The target is a bacterial HTH-like domain-containing protein.

Target sequence: MTVTDLGKILKDMYSRAPEGYRVAHIHLFGIKYASIILKNELNVNEIISVSGLNSSYSTEVNKGIKLSRYVKLKSQDNE

Starting minibinder: MSKERKALELLASILGIDPSSVENPDLEGYKELLEAAKESAEFPGLEPTEKKGYEKLIEVLEEAIAEMEAQ

Predicted starting complex, target first:
Amino acid sequence: MTVTDLGKILKDMYSRAPEGYRVAHIHLFGIKYASIILKNELNVNEIISVSGLNSSYSTEVNKGIKLSRYVKLKSQDNE
Amino acid sequence: MSKERKALELLASILGIDPSSVENPDLEGYKELLEAAKESAEFPGLEPTEKKGYEKLIEVLEEAIAEMEAQ
Repeated sequence: MTVTDLGKILKDMYSRAPEGYRVAHIHLFGIKYASIILKNELNVNEIISVSGLNSSYSTEVNKGIKLSRYVKLKSQDNE
Repeated sequence: MSKERKALELLASILGIDPSSVENPDLEGYKELLEAAKESAEFPGLEPTEKKGYEKLIEVLEEAIAEMEAQ
């Protein structure tokens, strides 16, 4: 999974978020993809750049990655 | 419902995910979640609904942590 793939996913999640919850879905993106981003040392700023979202949202992606330590989604993507 | 579970359901509601898919952390995890929620609530770009959600989450997390520490 590449920076380009993740940027497209981030844009999609942001665009499909309910009104009033767009930043929360940036946090959700960081939670869902934290292991991939950290394991492959992907650049959050590049992910944001590909997404076309405001560059200030990189801090919110990083907050989502931080949240992934405490929020364990029941995902089976890697199993 | 316990304050711990209520906090996780609020978080799931903010994020738009199923609360049954969020596992309960330990006390340290709740404390770290509280700090993350405070950081998230301070982002100037939050919409009012997100800000209210995270502020309520902070309130419930503080109550849950205080209750757990009192045991």

All structures here were computed, and each binding outcome is a prediction from a modeled interface score, not a measurement.

## Candidate 1: L15->T

L15->T, in the binder's first helix, sharply reduced predicted binding. Leucine had rested against the target's L28 and I31 and made a backbone hydrogen bond to its H25. The threonine variant could not be placed reliably, so its contacts are unknown, but a short, polar side chain probably covered those hydrophobic residues poorly. The starting design remained the parent.

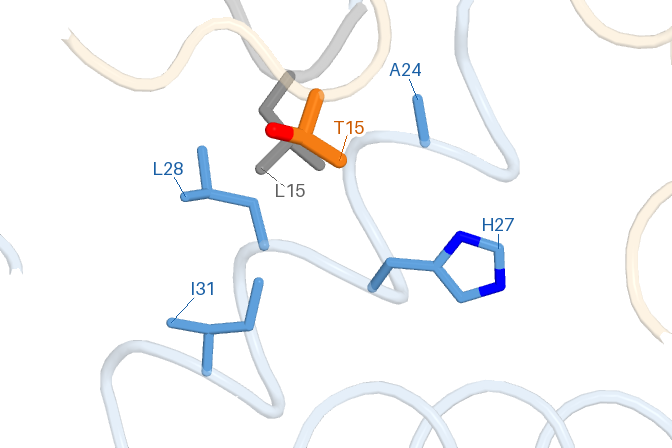
L15->T, with the old side chain in gray, the new one in orange, and target residues A24, H27, L28 and I31 in blue. The close-ups each come from a single predicted structure, whose polar contacts are dashed; the text follows the consensus of the predictions, so the two can differ.

## Candidate 2: L11->I

With L11->I, also in helix 1, the candidate was inferior by the score and was dropped. Leucine had touched target V71, whereas isoleucine, which branches closer to the backbone, found no steady partner. Elsewhere, binder S21 and E23 gained backbone hydrogen bonds to the target, while binder E32, A36 and T49 lost packing. These mixed changes do not single out a cause.

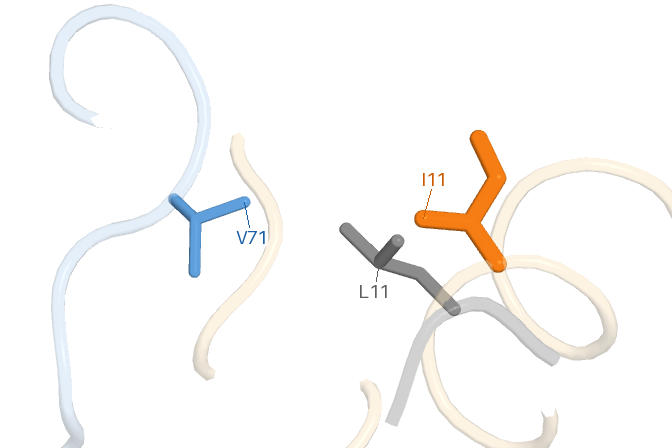
L11->I beside target V71.

## Candidate 3: S40->I

S40->I, in helix 2, greatly improved predicted binding. Serine had only grazed the target's H27 and K63; isoleucine settled against both and reached L67 too. The larger, nonpolar side chain likely filled an underused space, since a histidine ring and the carbon stem of a lysine both offer surfaces for packing. This candidate became the parent.

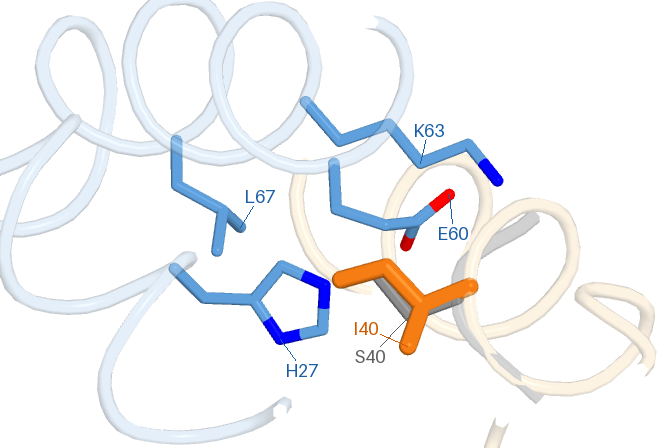
S40->I among target residues H27, E60, K63 and L67.

## Candidate 4: F43->S

The predicted effect of F43->S, in the loop after helix 2, was negative. Phenylalanine had lain against target V23, Y57 and E60, while serine instead formed hydrogen bonds to target E60 and K63. Polar bonds must compete with water, and these apparently could not replace the broad surface of a ring. F43 stayed.

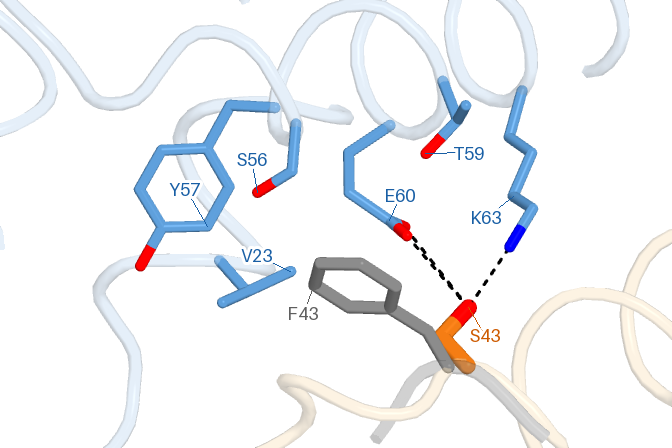
F43->S with target V23, Y57, E60 and K63 nearby.

## Candidate 5: Y54->I

Y54->I, in helix 3, reduced predicted binding and was not kept. Tyrosine had both packed against target H27 and hydrogen-bonded to it. Isoleucine made no lasting contact with the target, presumably because it lacks the reach and the hydroxyl needed to meet that histidine.

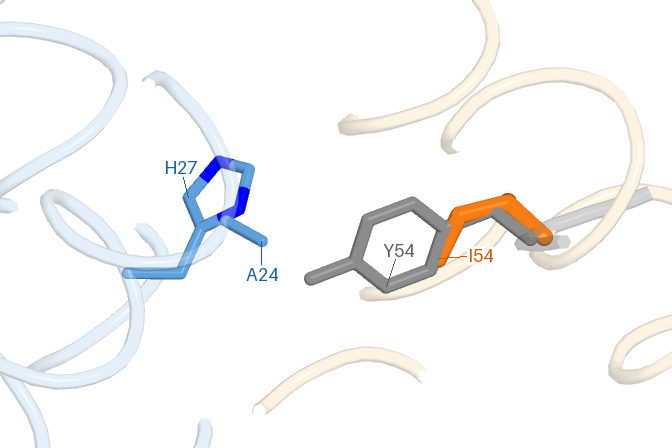
Y54->I near target A24 and H27.

## Candidate 6: M1->S

M1->S, at the binder's N-terminus, was superior to the parent by the score. Neither methionine nor serine held a steady contact with the target. The only gain was elsewhere, where binder E47 came to rest against target R22, so the contacts offer no direct explanation. The new parent carried M1->S/S40->I.

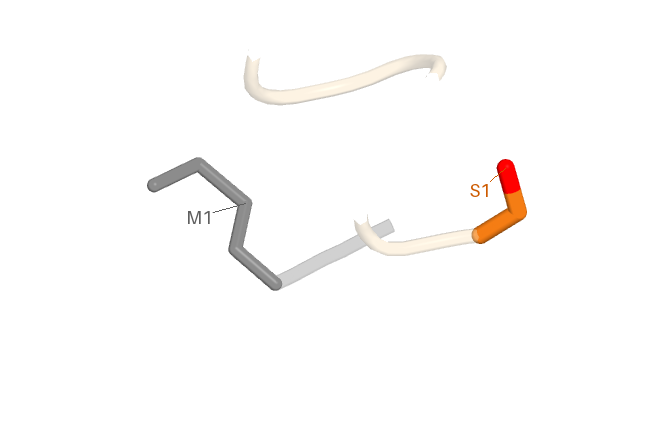
M1->S, with the old binder overlaid on the new pose and no target residue close enough to draw.

## Candidate 7: E39->F

Predicted binding was reduced by E39->F in helix 2. Glutamate had formed a salt bridge with target K66. Phenylalanine preserved the backbone hydrogen bond to target K63 and added packing on that lysine, but it could not pair with a charge. Next to two lysines, the acid seems to have been worth more than the ring, and it was retained.

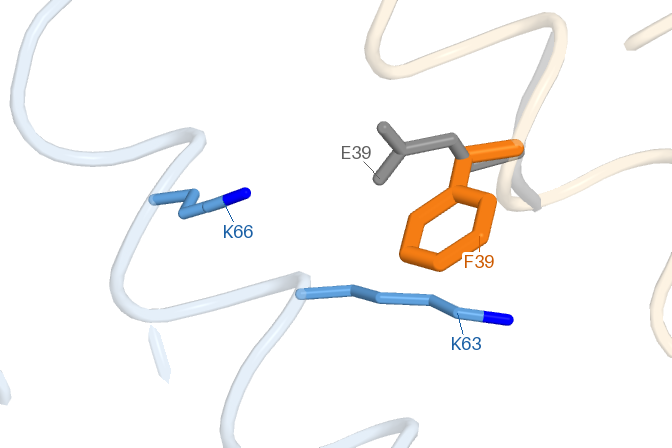
E39->F alongside target K63 and K66.

## Candidate 8: E47->Y

E47->Y, in the loop before helix 3, had a negative predicted effect. Glutamate had hydrogen-bonded to the backbone of target G20 and Y21 while touching G20 and R22. Tyrosine leaned on target G20 and V23 but made neither bond. A compact carboxylate probably suited this stretch of exposed backbone better, and the edit was discarded.

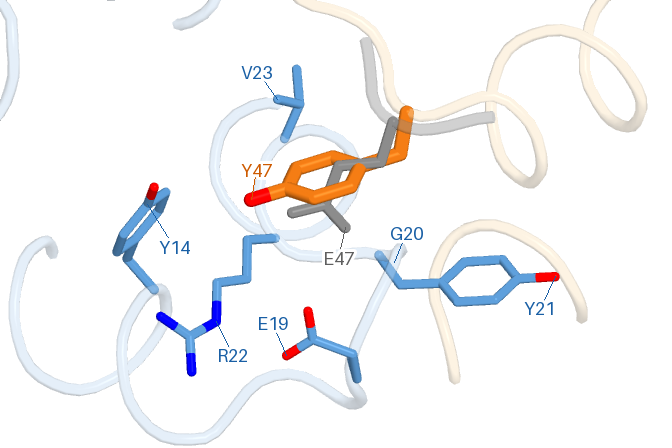
E47->Y near target G20, Y21, R22 and V23.

## Candidate 9: E47->R

At the same loop position, E47->R was inferior by the score. Arginine still touched target G20, but it lost glutamate's hydrogen bonds and brought a positive charge close to target R22. Repulsion may have contributed, though the missing bonds are what this variant shared with the uncharged tyrosine. The parent kept E47.

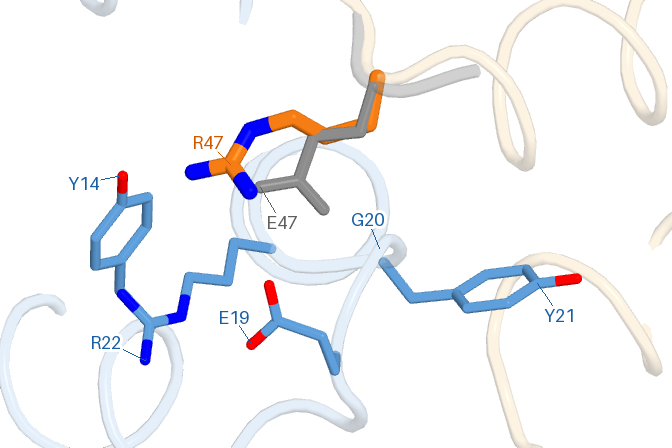
E47->R near target E19, G20, Y21 and R22.

## Candidate 10: I40->T

I40->T, in helix 2, left the candidate far inferior by the score. Isoleucine had contacted target H27 and K63, and threonine held on to H27 alone. Both side chains branch at the same carbon, but threonine is smaller and carries a hydroxyl. Together with the original serine, it suggested that this site needs nonpolar bulk. I40 remained.

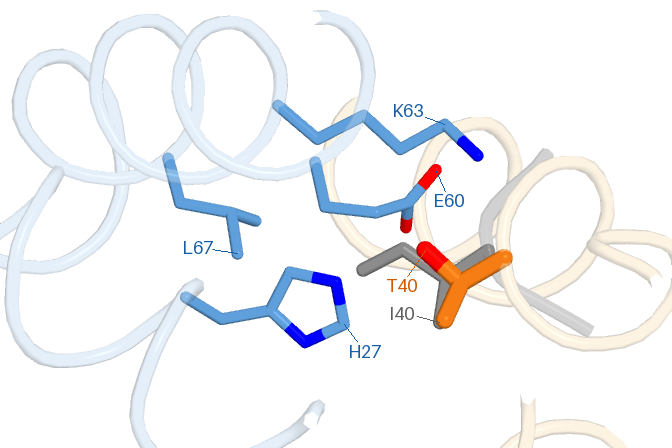
I40->T among target H27, E60, K63 and L67.

## Candidate 11: Y54->N

The predicted effect of Y54->N in helix 3 was strongly negative, and tyrosine stayed. Like isoleucine, asparagine lost both the packing and the hydrogen bond with target H27, so a polar group on a short side chain was apparently no substitute. Asparagine is also a poor helix former, which might account for the larger penalty.

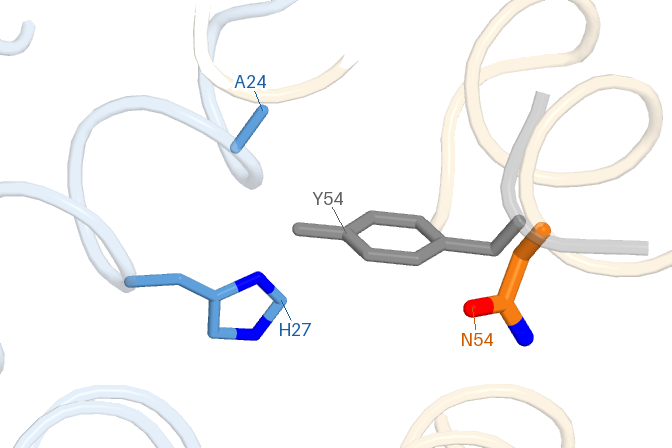
Y54->N near target A24 and H27.

## Candidate 12: I17->W

I17->W, in the loop after helix 1, greatly reduced predicted binding. Isoleucine had touched only target L28, while tryptophan spread across L28, I31, V71 and L73. The wider contact does not explain the loss, although so large a ring may have crowded the site or strained the loop. The edit was set aside.

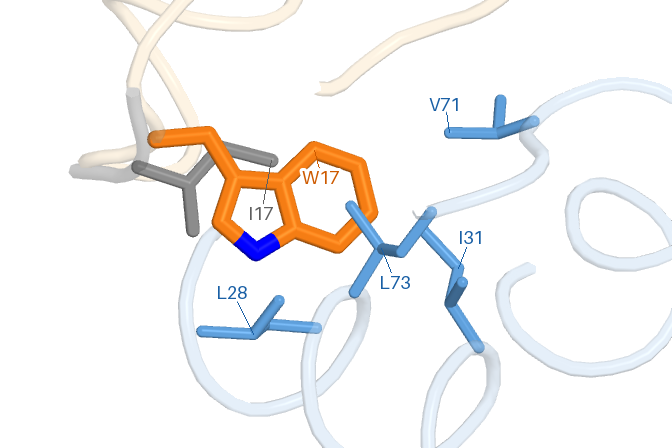
I17->W with target L28, I31, V71 and L73.

## Candidate 13: F43->Y

Predicted binding was essentially unchanged by F43->Y. In the loop after helix 2, tyrosine reproduced phenylalanine's contacts with target V23, Y57 and E60 and added a hydrogen bond to S56. Read alongside the serine variant, this suggested that the ring mattered and a hydroxyl added little. The parent kept phenylalanine.

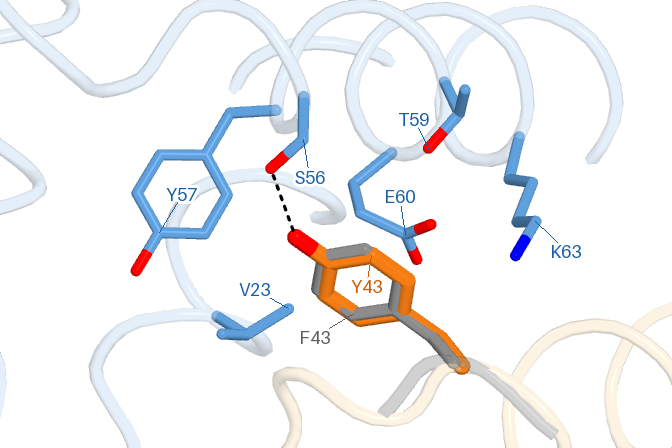
F43->Y beside target V23, S56, Y57 and E60.

## Candidate 14: A36->I

A36->I, in helix 2, had a positive predicted effect. Alanine had reached only target L67, whereas isoleucine also met K66, plausibly extending the nonpolar surface formed by binder I40 one turn away.

Other contacts shifted as well and may have contributed. The backbone hydrogen bonds of binder S21 and E23 moved from target K74 and K72 to K72 and Y70, respectively. Binder I17 picked up target L73, and binder L11 let go of target V71. The parent now carried M1->S/A36->I/S40->I.

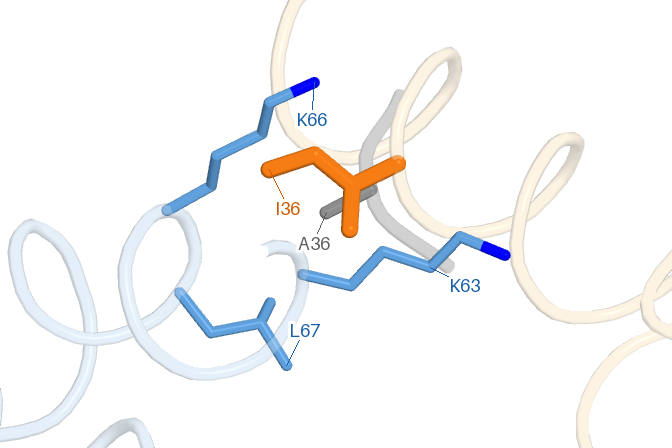
A36->I next to target K63, K66 and L67.

## Candidate 15: E23->Y

E23->Y, in the loop between helices 1 and 2, was about level with the parent by the score and was not adopted. Tyrosine kept the backbone-to-backbone hydrogen bond and the packing with target Y70. It gave up glutamate's contact with target K72, at little apparent cost.

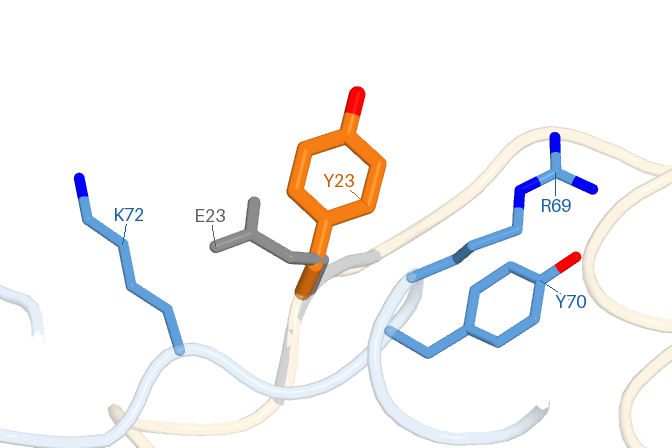
E23->Y near target R69, Y70 and K72.

## Candidate 16: E23->Q

E23->Q left predicted binding about the same. Like glutamate, glutamine touched target Y70 and K72, and the loop's backbone bond to Y70 persisted. The negative charge therefore seemed dispensable despite the nearby lysine. The parent did not change.

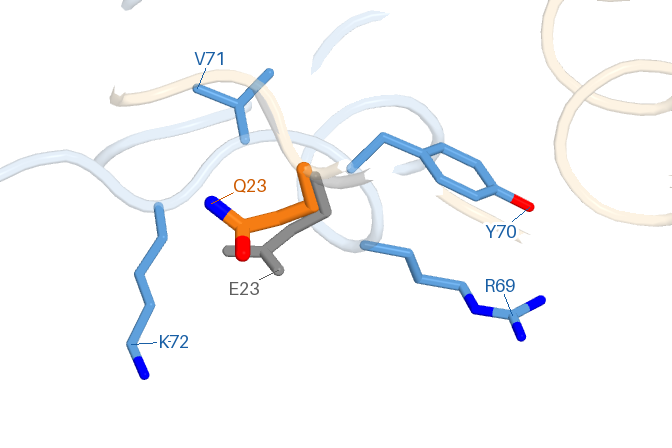
E23->Q beside target Y70, V71 and K72.

## Candidate 17: E23->V

The predicted effect of E23->V was roughly neutral, and glutamate stayed. Valine made the same contacts with target Y70 and K72. Acidic, aromatic, amide and branched side chains had all fared alike here, probably because this position worked mainly through its backbone hydrogen bond.

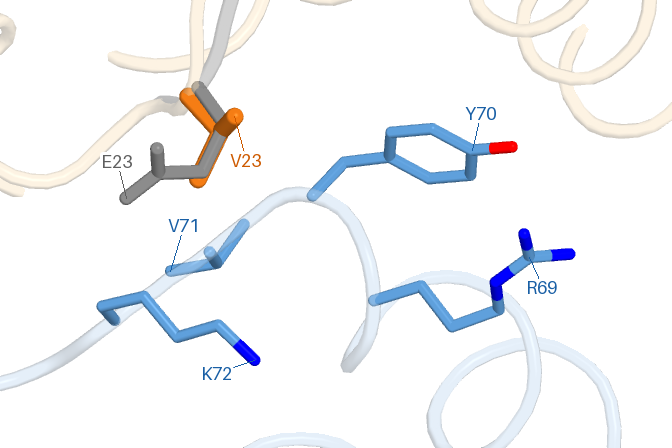
E23->V alongside target Y70, V71 and K72.

## Candidate 18: E32->Y

With E32->Y in helix 2, predicted binding was effectively unchanged. Glutamate had made a salt bridge to target R69 and had both touched and hydrogen-bonded to Y70. Tyrosine lay against target K66, R69 and Y70 and bonded to the backbone of K66. One set of interactions appears to have offset the other, and the edit was not carried forward.

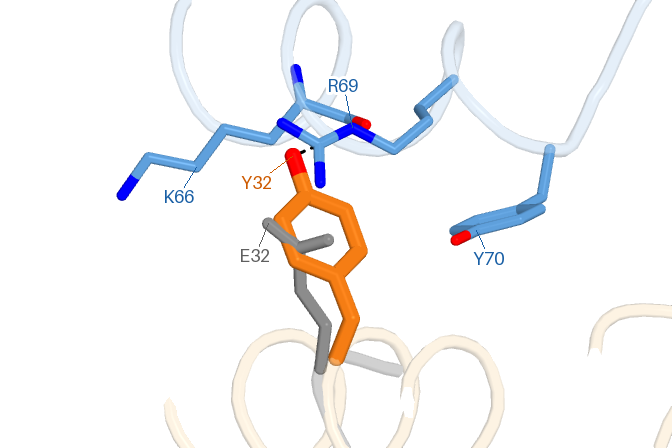
E32->Y among target K66, R69 and Y70.

## Candidate 19: F43->Y

F43->Y, this time on the parent containing I36, was about even by the score. The loop's ring still covered target V23, Y57 and E60, while packing against S56 gave way to a hydrogen bond. The hydroxyl again brought no clear predicted benefit, so F43 was retained.

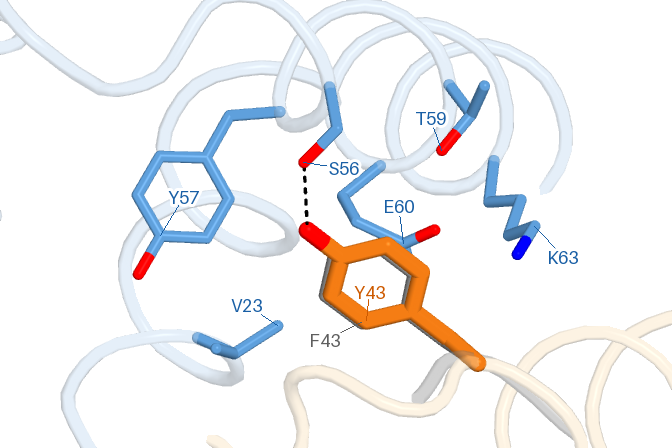
F43->Y with target V23, S56, Y57 and E60.

## The final design

The best design overall was candidate 14, carrying M1->S/A36->I/S40->I. It was far superior to the start by the score, and its interface was modeled with confidence.

Final sequence: SSKERKALELLASILGIDPSSVENPDLEGYKELLEIAKEIAEFPGLEPTEKKGYEKLIEVLEEAIAEMEAQ

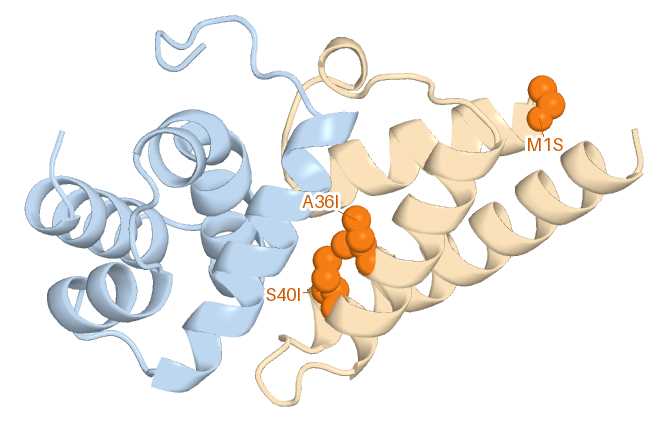
The final complex, with the target in pale blue, the binder in pale orange, and side chains that differ from the start as orange spheres.

## What this target wants from a binder

The predictions favor nonpolar bulk on helix 2, with isoleucines at binder positions 36 and 40 covering the target's H27, K63, K66 and L67. They also favor an aromatic ring at position 43, either phenylalanine or tyrosine, against target V23, Y57 and E60.

Around that packing, glutamate was preferred at binder position 39, opposite target K66, and at 47, along the target backbone near G20. Binder T49 and E50 also hydrogen-bonded to the target backbone in that region, though neither was varied. At the hydrophobic patch around target L28, the predictions favor the medium-sized L15 and I17 of the binder. Binder L11 and Y54 outranked their replacements too, even though neither held a steady target contact in the final model. Positions 23 and 32 tolerated every edit tried, and the benefit of serine at position 1 remained unexplained.

The models argue against small polar residues at binder positions 15, 40, 43 and 54, against giving up the acids at 39 and 47, and against tryptophan at 17, where touching more of the target came with much weaker predicted binding.